# Reading a Nanobody Interface with a Retroviral Aspartyl Protease

The target is a retroviral aspartyl protease from Chloroflexota, or possibly one domain of it.

Target sequence: MGEVVATLGIWAADGSRIENINMRVDTGASFSQLPGKTLRDLGWIPTLPRLRADLVDGTQTTVEVGEVRVRYGEESLTRLFVFGEEDCPKLLGSDTLQGLRLGVDPVNHVLIDIPTHR

Starting nanobody, numbered sequentially along the chain: QVQLQESGGGLVQAGGSLRLSCAASGRISSIGAVGWFRQAPGKEREFVAAIFWNVRISYDADSVKGRFAISRDNAKNTVYLQMNSLKPEDTAVYYCAAMGPGGNMLLEERYDYWGQGTQVTVSS

Here is the predicted structure of the unmutated complex.
């Protein structure tokens, strides 16, 4: 199965610019993830204290989470991001995909717009 | 609209345990996180613990860390607060609350739906 990669715009927290970042689409990940340094360099901070994360296998770890404003095409919105380790994978998760109304095209391995109802 | 119903409160001796339940009904799809707050007589309401609805990420306040554990059973649309090693200072009305997705679950002002509260009294 080929991976799906998408470019997501990450707003600077002060609104001064957008950094376009290539991310791997991971529909199994609830929150999107970027390296914490990348997000902090754009002015975002993990506004929550370190949170407990319980993995499916029962393993327990901690994560930093904060609000990040993103853009895809003409759409911008704020989503929670995990502020990962410096070498973490850059993941575009299901919470962000659903907020942007995006799905995955399994044939062409790209993101597609999910039509709104009228 | 979301409706929340707390249960499991009561009188317990110091060092004892209780499990609070928060059953959610209504528009479950609107829930992003559920939290527990408490208010002791003469004090302001304070955060106790919260958990996101759709991910296994939670936080316990420092005052209860190691003694209280929040969990959820989404098949039953219910969040639990297991309270162990209870102290008289834990005596309070405990409220469960729910908020929509995409926000900081530690901030009381983000919670739009509140239960009526359940009394926990810890005797010495």
């Amino acid at each position: 199965m080929g991976e799906v990669v998408a470019t997501l715009g990450i707003w600077a927290a002060d609104g001064s610019r957008i950094e376009n970042i290539n991310m791997r689409v991971d529909t199994g990940a609830s929150f999107s993830q970027l390296p914490g340094k990348t997000l902090r360099d754009l002015g975002w901070i993990p506004t929550l204290p370190r949170l407990r994360a319980d993995l499916v296998d029962g393993t327990q770890t901690t994560v930093e989470v904060g609000e990040v404003r993103v853009r895809y095409g003409e759409e911008s919105l704020t989503r929670l991001f995990v502020f990962g380790e410096e070498d973490c994978p850059k993941l575009l998760g299901s919470d962000t995909l659903q907020g942007l109304r995006l799905g995955v095209d399994p044939v062409n391995h790209v993101l597609i717009d999910i039509p709104t109802h009228r | 609209q979301v409706q929340l119903q707390e249960s499991g409160g009561g009188l317990v001796q110091a060092g004892g345990s209780l499990r609070l339940s928060c059953a959610a009904s209504g528009r479950i799809s609107s829930i992003g996180a559920v939290g527990w707050f408490r208010q002791a007589p003469g004090k302001e309401r304070e955060f106790v613990a919260a958990i996101f609805w759709n991910v296994r990420i939670s936080y316990d306040a420092d005052s209860v860390k190691g003694r209280f554990a929040i969990s959820r059973d989404n098949a039953k649309n219910t969040v639990y607060l297991q309270m162990n090693s209870l102290k008289p200072e834990d005596t309070a009305v405990y409220y469960c609350a729910a908020m929509g997705p995409g926000g900081n679950m530690l901030l009381e002002e983000r919670y739009d739906y509140w239960g009526q509260g359940t009394q926990v009294t810890v005797s010495s």

The structures and binding effects described here, however reasonable they look, are computed rather than measured.

## The CDR2 surface

What happens when I57N puts an amide into the binder's CDR2? The mutant ranks lower than the parent sequence. I57 nestles among target F31, L51, A53 and V63, and with asparagine there, the nanobody cannot be placed reliably. The two side chains are similar in size, so the likely problem is polarity: an amide sheds water and finds no hydrogen-bond partners among these greasy side chains.

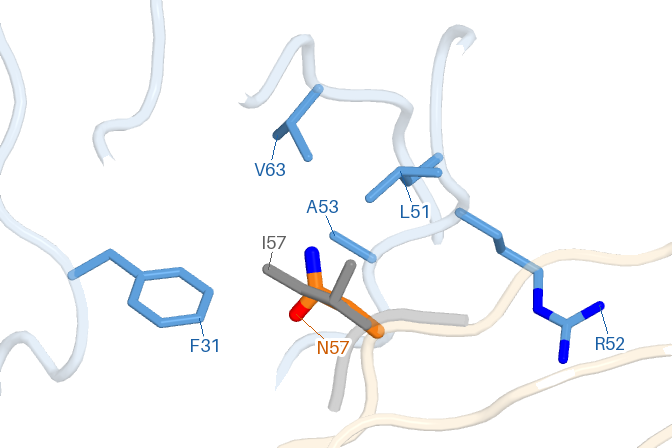
I57N, overlaid on the parent's pose near target F31, L51, A53 and V63, with the old side chain gray, the new one orange and target residues blue. In every panel, a dashed line is a polar contact in that particular model; the text goes by what most predictions agree on, which may be fewer bonds.

How do V55K and S58T, on either side of that isoleucine, fare together? They come out behind in the prediction. Binder V55 rests against target S30 and F31, while S58 hydrogen-bonds to target R52, both backbone to backbone and through its side chain. The mutant's binding mode is uncertain. Lysine may bring unwelcome charge beside F31, or threonine's methyl may crowd R52, but the effects cannot be separated.

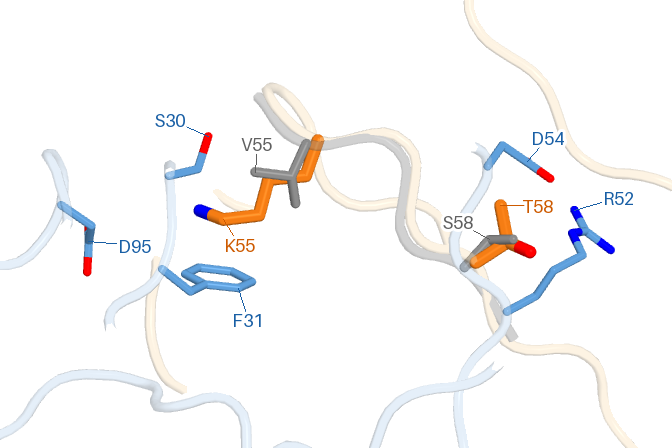
V55K and S58T, overlaid on the parent's pose near target S30, F31 and R52.

What does a small hydroxyl do in place of a ring, as in F52S? This mutant scores below the parent sequence. The binder's F52 lies against target F31 and L80, a span that serine is probably too short and polar to fill, and no dependable complex emerges.

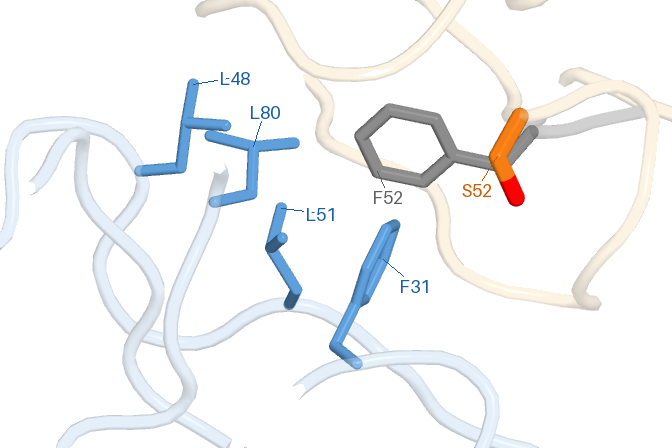
F52S, with target F31, L48, L51 and L80.

## Where CDR2 and CDR3 share the site

Suppose position 52 stays hydrophobic through F52I, while L106W enlarges a CDR3 residue? The pair is inferior by the score, and its placement is unresolved. Isoleucine lacks the flat face that F52 offers target F31 and L80, and tryptophan may be too bulky where L106 meets target P49. Either could be responsible.

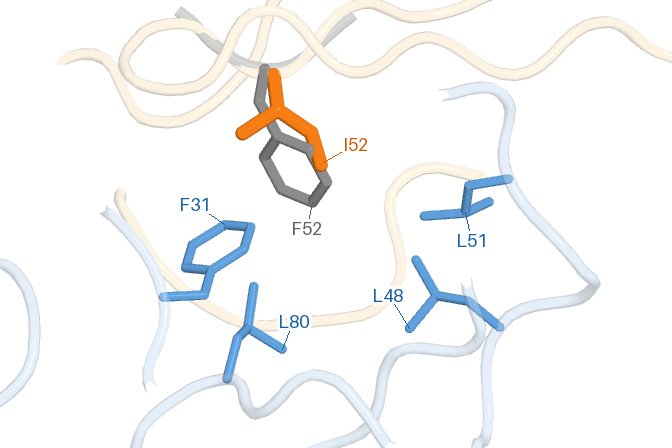
F52I, overlaid on the parent's pose near target F31, L48, L51 and L80.

And what of S58E in CDR2 with G103Y in CDR3? The combination ranks lower. Glutamate might seem a natural partner for target R52, but it replaces a serine already hydrogen-bonded there, and binder D60 already pairs with that arginine. G103 only grazes target L80, and tyrosine could crowd or stiffen the loop. Without a trustworthy structure, both explanations remain guesses.

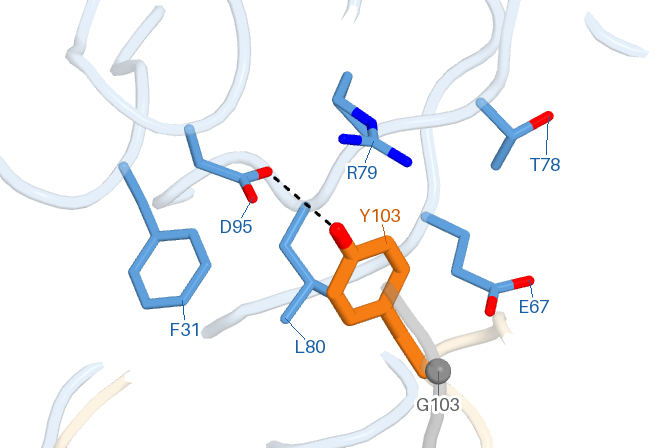
G103Y, with target F31, E67, T78, R79, L80 and D95.

Where does R56M in CDR2, combined with G102S in CDR3, land? It comes out ahead in the prediction, and both substitutions enter the parent sequence. M56 keeps the arginine's backbone hydrogen bond and close contact with target D54, so that pairing apparently needs no positive charge. G102 merely brushes target L80, whereas S102 also lightly reaches T78 and R79. These small differences do not reveal which substitution helps.

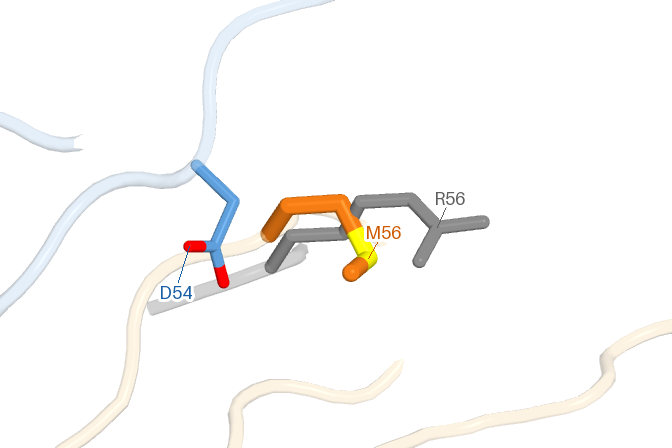
R56M beside target D54.

What if S102G restores the glycine while L106M alters the same loop? The mutant falls far behind in the prediction and has no well-defined placement. It gives up the serine near target T78, R79 and L80, and trades the leucine against target P49 for a more flexible chain. A looser CDR3 is a plausible cause, though neither substitution can be blamed alone.

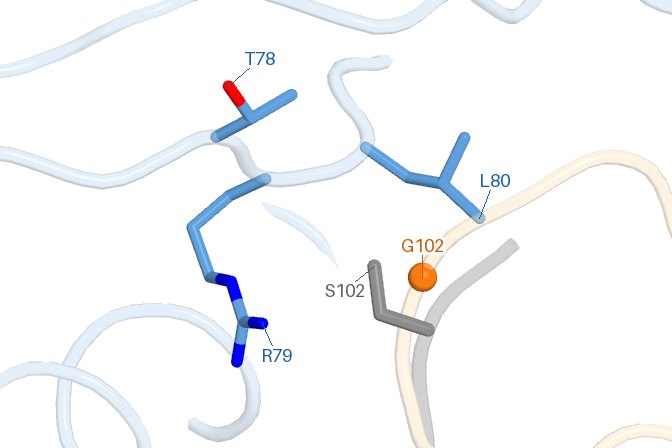
S102G, with target T78, R79 and L80.

How does the binder respond when F52Y adds a hydroxyl to its CDR2 ring? It ranks higher, and Y52 is carried forward. The ring still sits against target F31 and L80, and the differences appear elsewhere. Binder S102 gains hydrogen bonds to target D95 and the backbone of L80, while binder N54 loses a backbone hydrogen bond to target S30. Tyrosine may shift the fit so that CDR3 settles more closely.

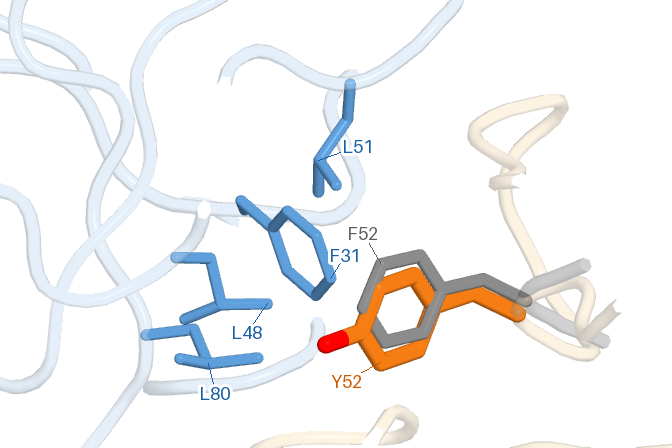
F52Y, with target F31, L48, L51 and L80.

## Around target F31, L48 and L80

What comes of adding positive charge to CDR3 with G103R and N104K? The result is far inferior by the score. In the parent sequence, G103 skims target L80 and N104 leans on target L48, but the mutant finds no convincing position. Although the acidic target E67 is nearby, one or both of these long side chains may simply not fit.

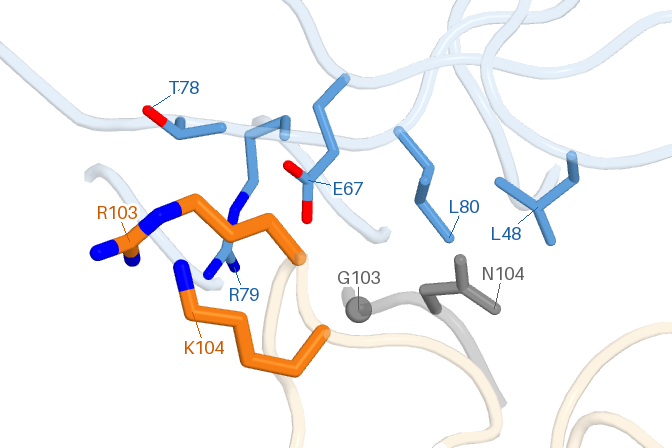
G103R and N104K, overlaid on the parent's pose near target L48, E67, R79 and L80.

How about a positive charge in CDR2, through Y52R? This scores far below the parent sequence, with no reliable docking. Arginine replaces the ring against target F31 and L80 with a flexible chain and a charged tip, probably a poor match for those nonpolar neighbours.

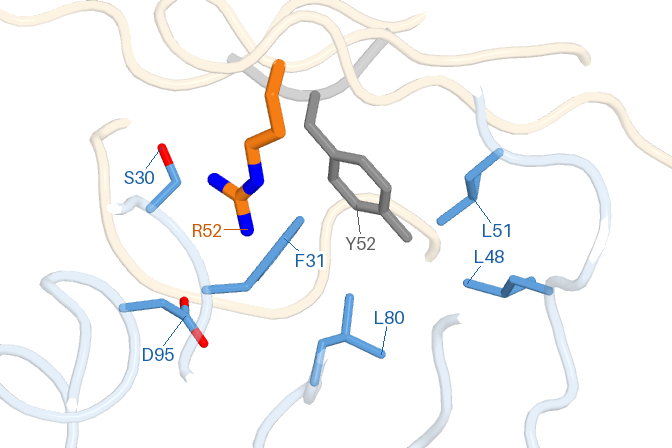
Y52R, with target S30, F31, L48, L51, L80 and D95.

What does a negative charge do in CDR3, as in N104E? The mutant ranks far lower. E104 keeps the contact with target L48 and adds a hydrogen bond to target T47, while binder M105 and L106 newly reach target L51 and L48, respectively. However, binder S102 loses its hydrogen bonds to target D95 and the L80 backbone. The loop seems to shift, giving up interactions worth more than those it gains.

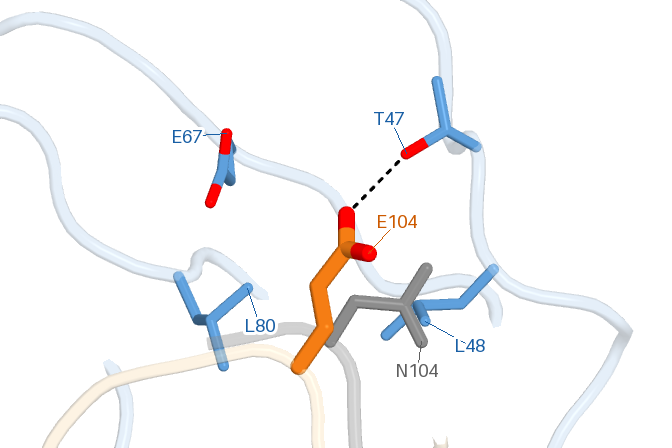
N104E, with target T47, L48, E67 and L80.

What follows when V55Y gives CDR2 another aromatic ring? It comes out behind in the prediction. Tyrosine retains valine's contacts with target S30 and F31 and extends to D95. Meanwhile, binder I57 parts from target V63, and S102 loses its bond to the target L80 backbone. The larger ring may push other parts of the binder out of place.

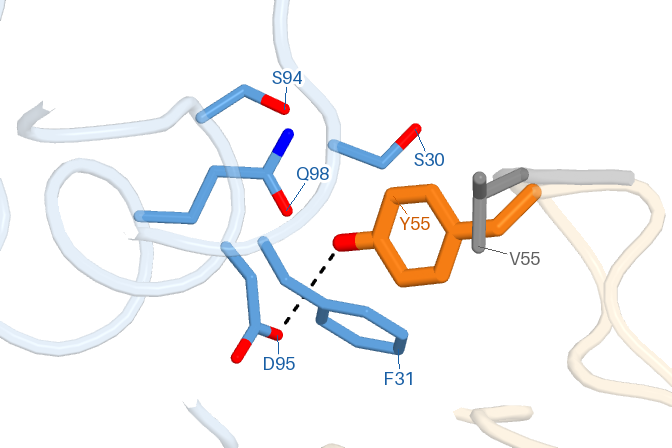
V55Y, with target S30, F31, S94, D95 and Q98.

## Along the CDR3 loop

How does G103K fare on its own? It scores far above the parent sequence and is kept. Like glycine, the lysine makes only glancing contact with target L80, and the new contact is between binder M105 and target L51. That contact also appears with N104E, so it does not explain a gain this large. Lysine might favor a useful loop shape or feel a distant pull from target E67, although no salt bridge is modelled for it. Tyrosine and arginine at 103 each come with a second substitution, so their losses say little about this position alone.

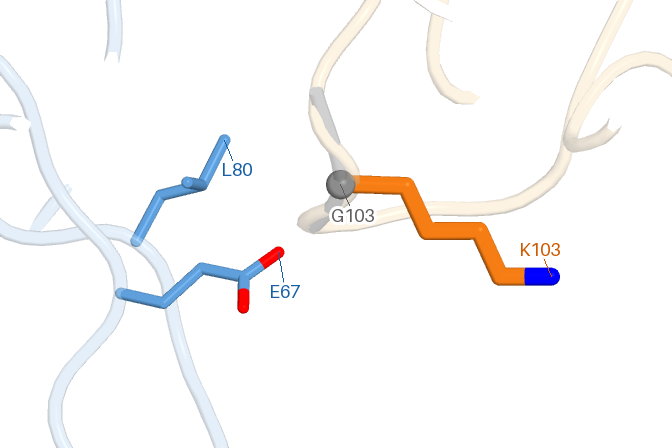
G103K, with target E67 and L80.

Next door, what is the effect of trimming the side chain with N104S? The mutant is far inferior by the score. Serine still touches target L48, as asparagine does, and binder L106 now reaches L48 too. The contacts do not account for the loss.

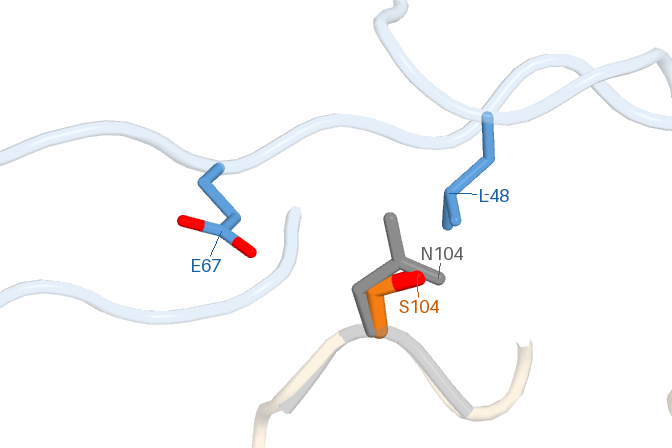
N104S, with target L48 and E67.

What happens when S102R puts an arginine near the target's acidic D95? It ranks far lower. In the parent sequence, S102 fits against target R79 and hydrogen-bonds to R79, D95 and the L80 backbone. Arginine still touches R79 and D95 but makes none of those bonds, and its positive charge lies close to that of R79. Lost bonds and repulsion probably both contribute.

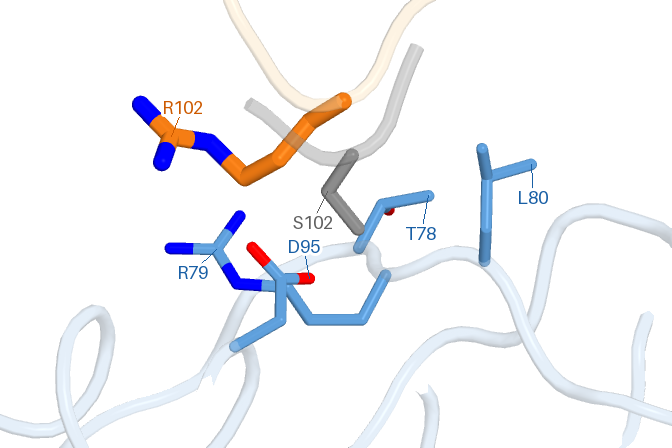
S102R, with target T78, R79, L80 and D95.

And if the larger residue is uncharged, as in S102F? This too comes out far behind in the prediction. The ring presses against target R79, D95 and Q98 but cannot reproduce serine's hydrogen bonds. Binder Y52 also loses target L80, V55 loses target F31, and R110 loses its salt bridge to target E67. Bulk here appears to disturb the wider interface even without a charge.

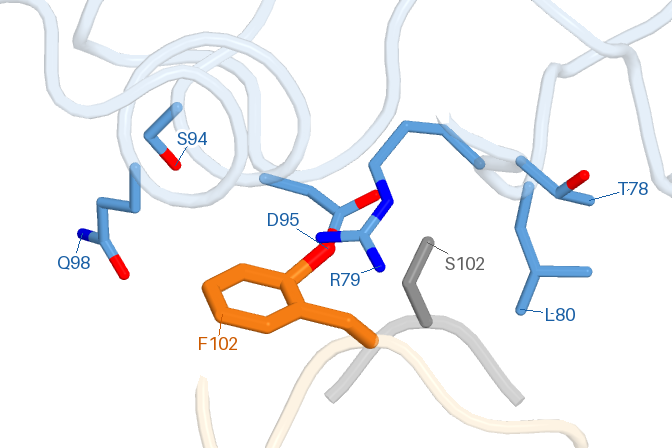
S102F, with target R79, L80, D95 and Q98.

## Returning to target F31

With CDR3 now changed, how does serine fare at binder position 52, through Y52S? The mutant scores far below the parent sequence, and its orientation on the target is unsettled. As with F52S, removing the ring probably leaves a gap beside target F31 and L80.

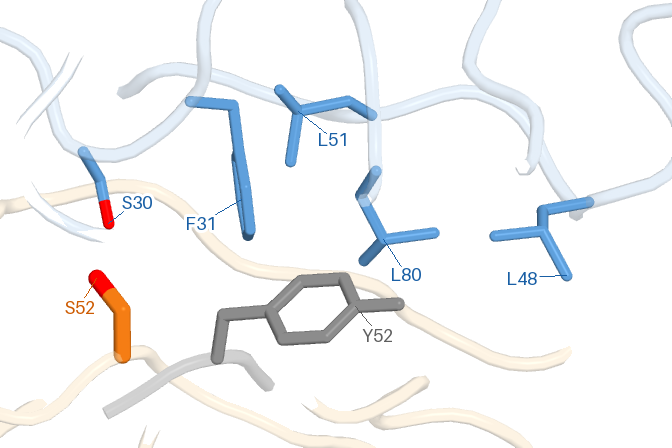
Y52S, with target S30, F31, L48, L51 and L80.

What about V55P and S102T, which change side-chain size only a little? Together they rank far lower. P55 keeps valine's contacts with target S30 and F31, but T102 meets target F31 and lacks serine's hydrogen bonds. Binder N54 regains its bond to target S30, while M56 separates from target D54 and R110 loses its salt bridge to target E67. Proline may distort the CDR2 backbone, or threonine's methyl may displace CDR3, and this pair cannot tell us which.

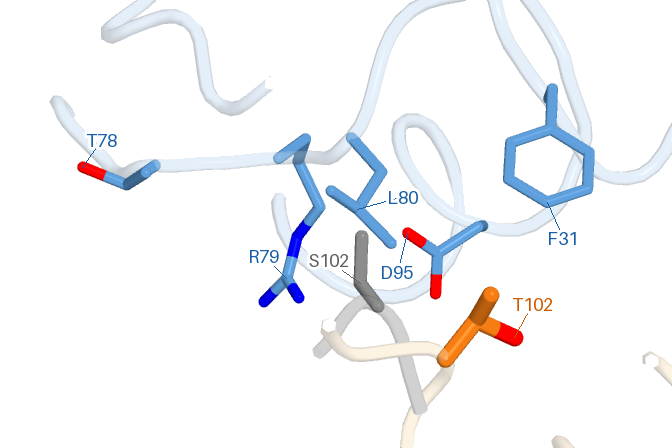
S102T, with target F31, T78, R79, L80 and D95.

## The whole interface

The best design carries F52Y, R56M, G102S and G103K. It ranks far higher than the starting nanobody, and its interface is predicted with confidence.

Final sequence: QVQLQESGGGLVQAGGSLRLSCAASGRISSIGAVGWFRQAPGKEREFVAAIYWNVMISYDADSVKGRFAISRDNAKNTVYLQMNSLKPEDTAVYYCAAMGPSKNMLLEERYDYWGQGTQVTVSS

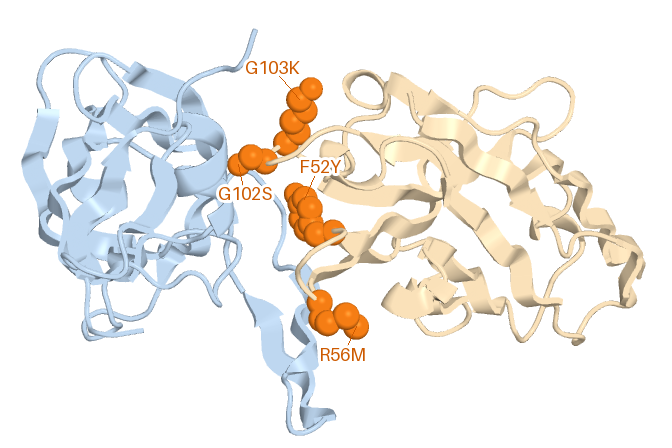
The final complex, with the target pale blue, the binder pale orange and side chains that differ from the start as orange spheres.

So what does this target want from a binder? In CDR2, the predictions favor an aromatic ring at 52, preferably tyrosine, against target F31 and L80. They also favor a compact valine at 55 and a hydrophobic isoleucine at 57 among target F31, L51, A53 and V63. Binder M56 and S58 pair their backbones with the target strand at D54 and R52, while Y59 covers target P49 and L51. Salt bridges join binder D60 to target R52 and binder R110 to target E67, although Y59, D60 and R110 are never varied.

In CDR3, the predictions favor a small serine at 102 that hydrogen-bonds to target R79, D95 and the L80 backbone, followed by lysine at 103 and asparagine at 104, the latter beside target L48. Hydrophobic M105 and L106 lie against target L51 and P49.

They disfavor losing the binder's ring at 52, a polar amide at 57, bulk at 55 or 102, and glutamate or serine at 104. Several lower-ranking mutants gain contacts, so judge any new contact by what the rest of the modelled interface gives up for it.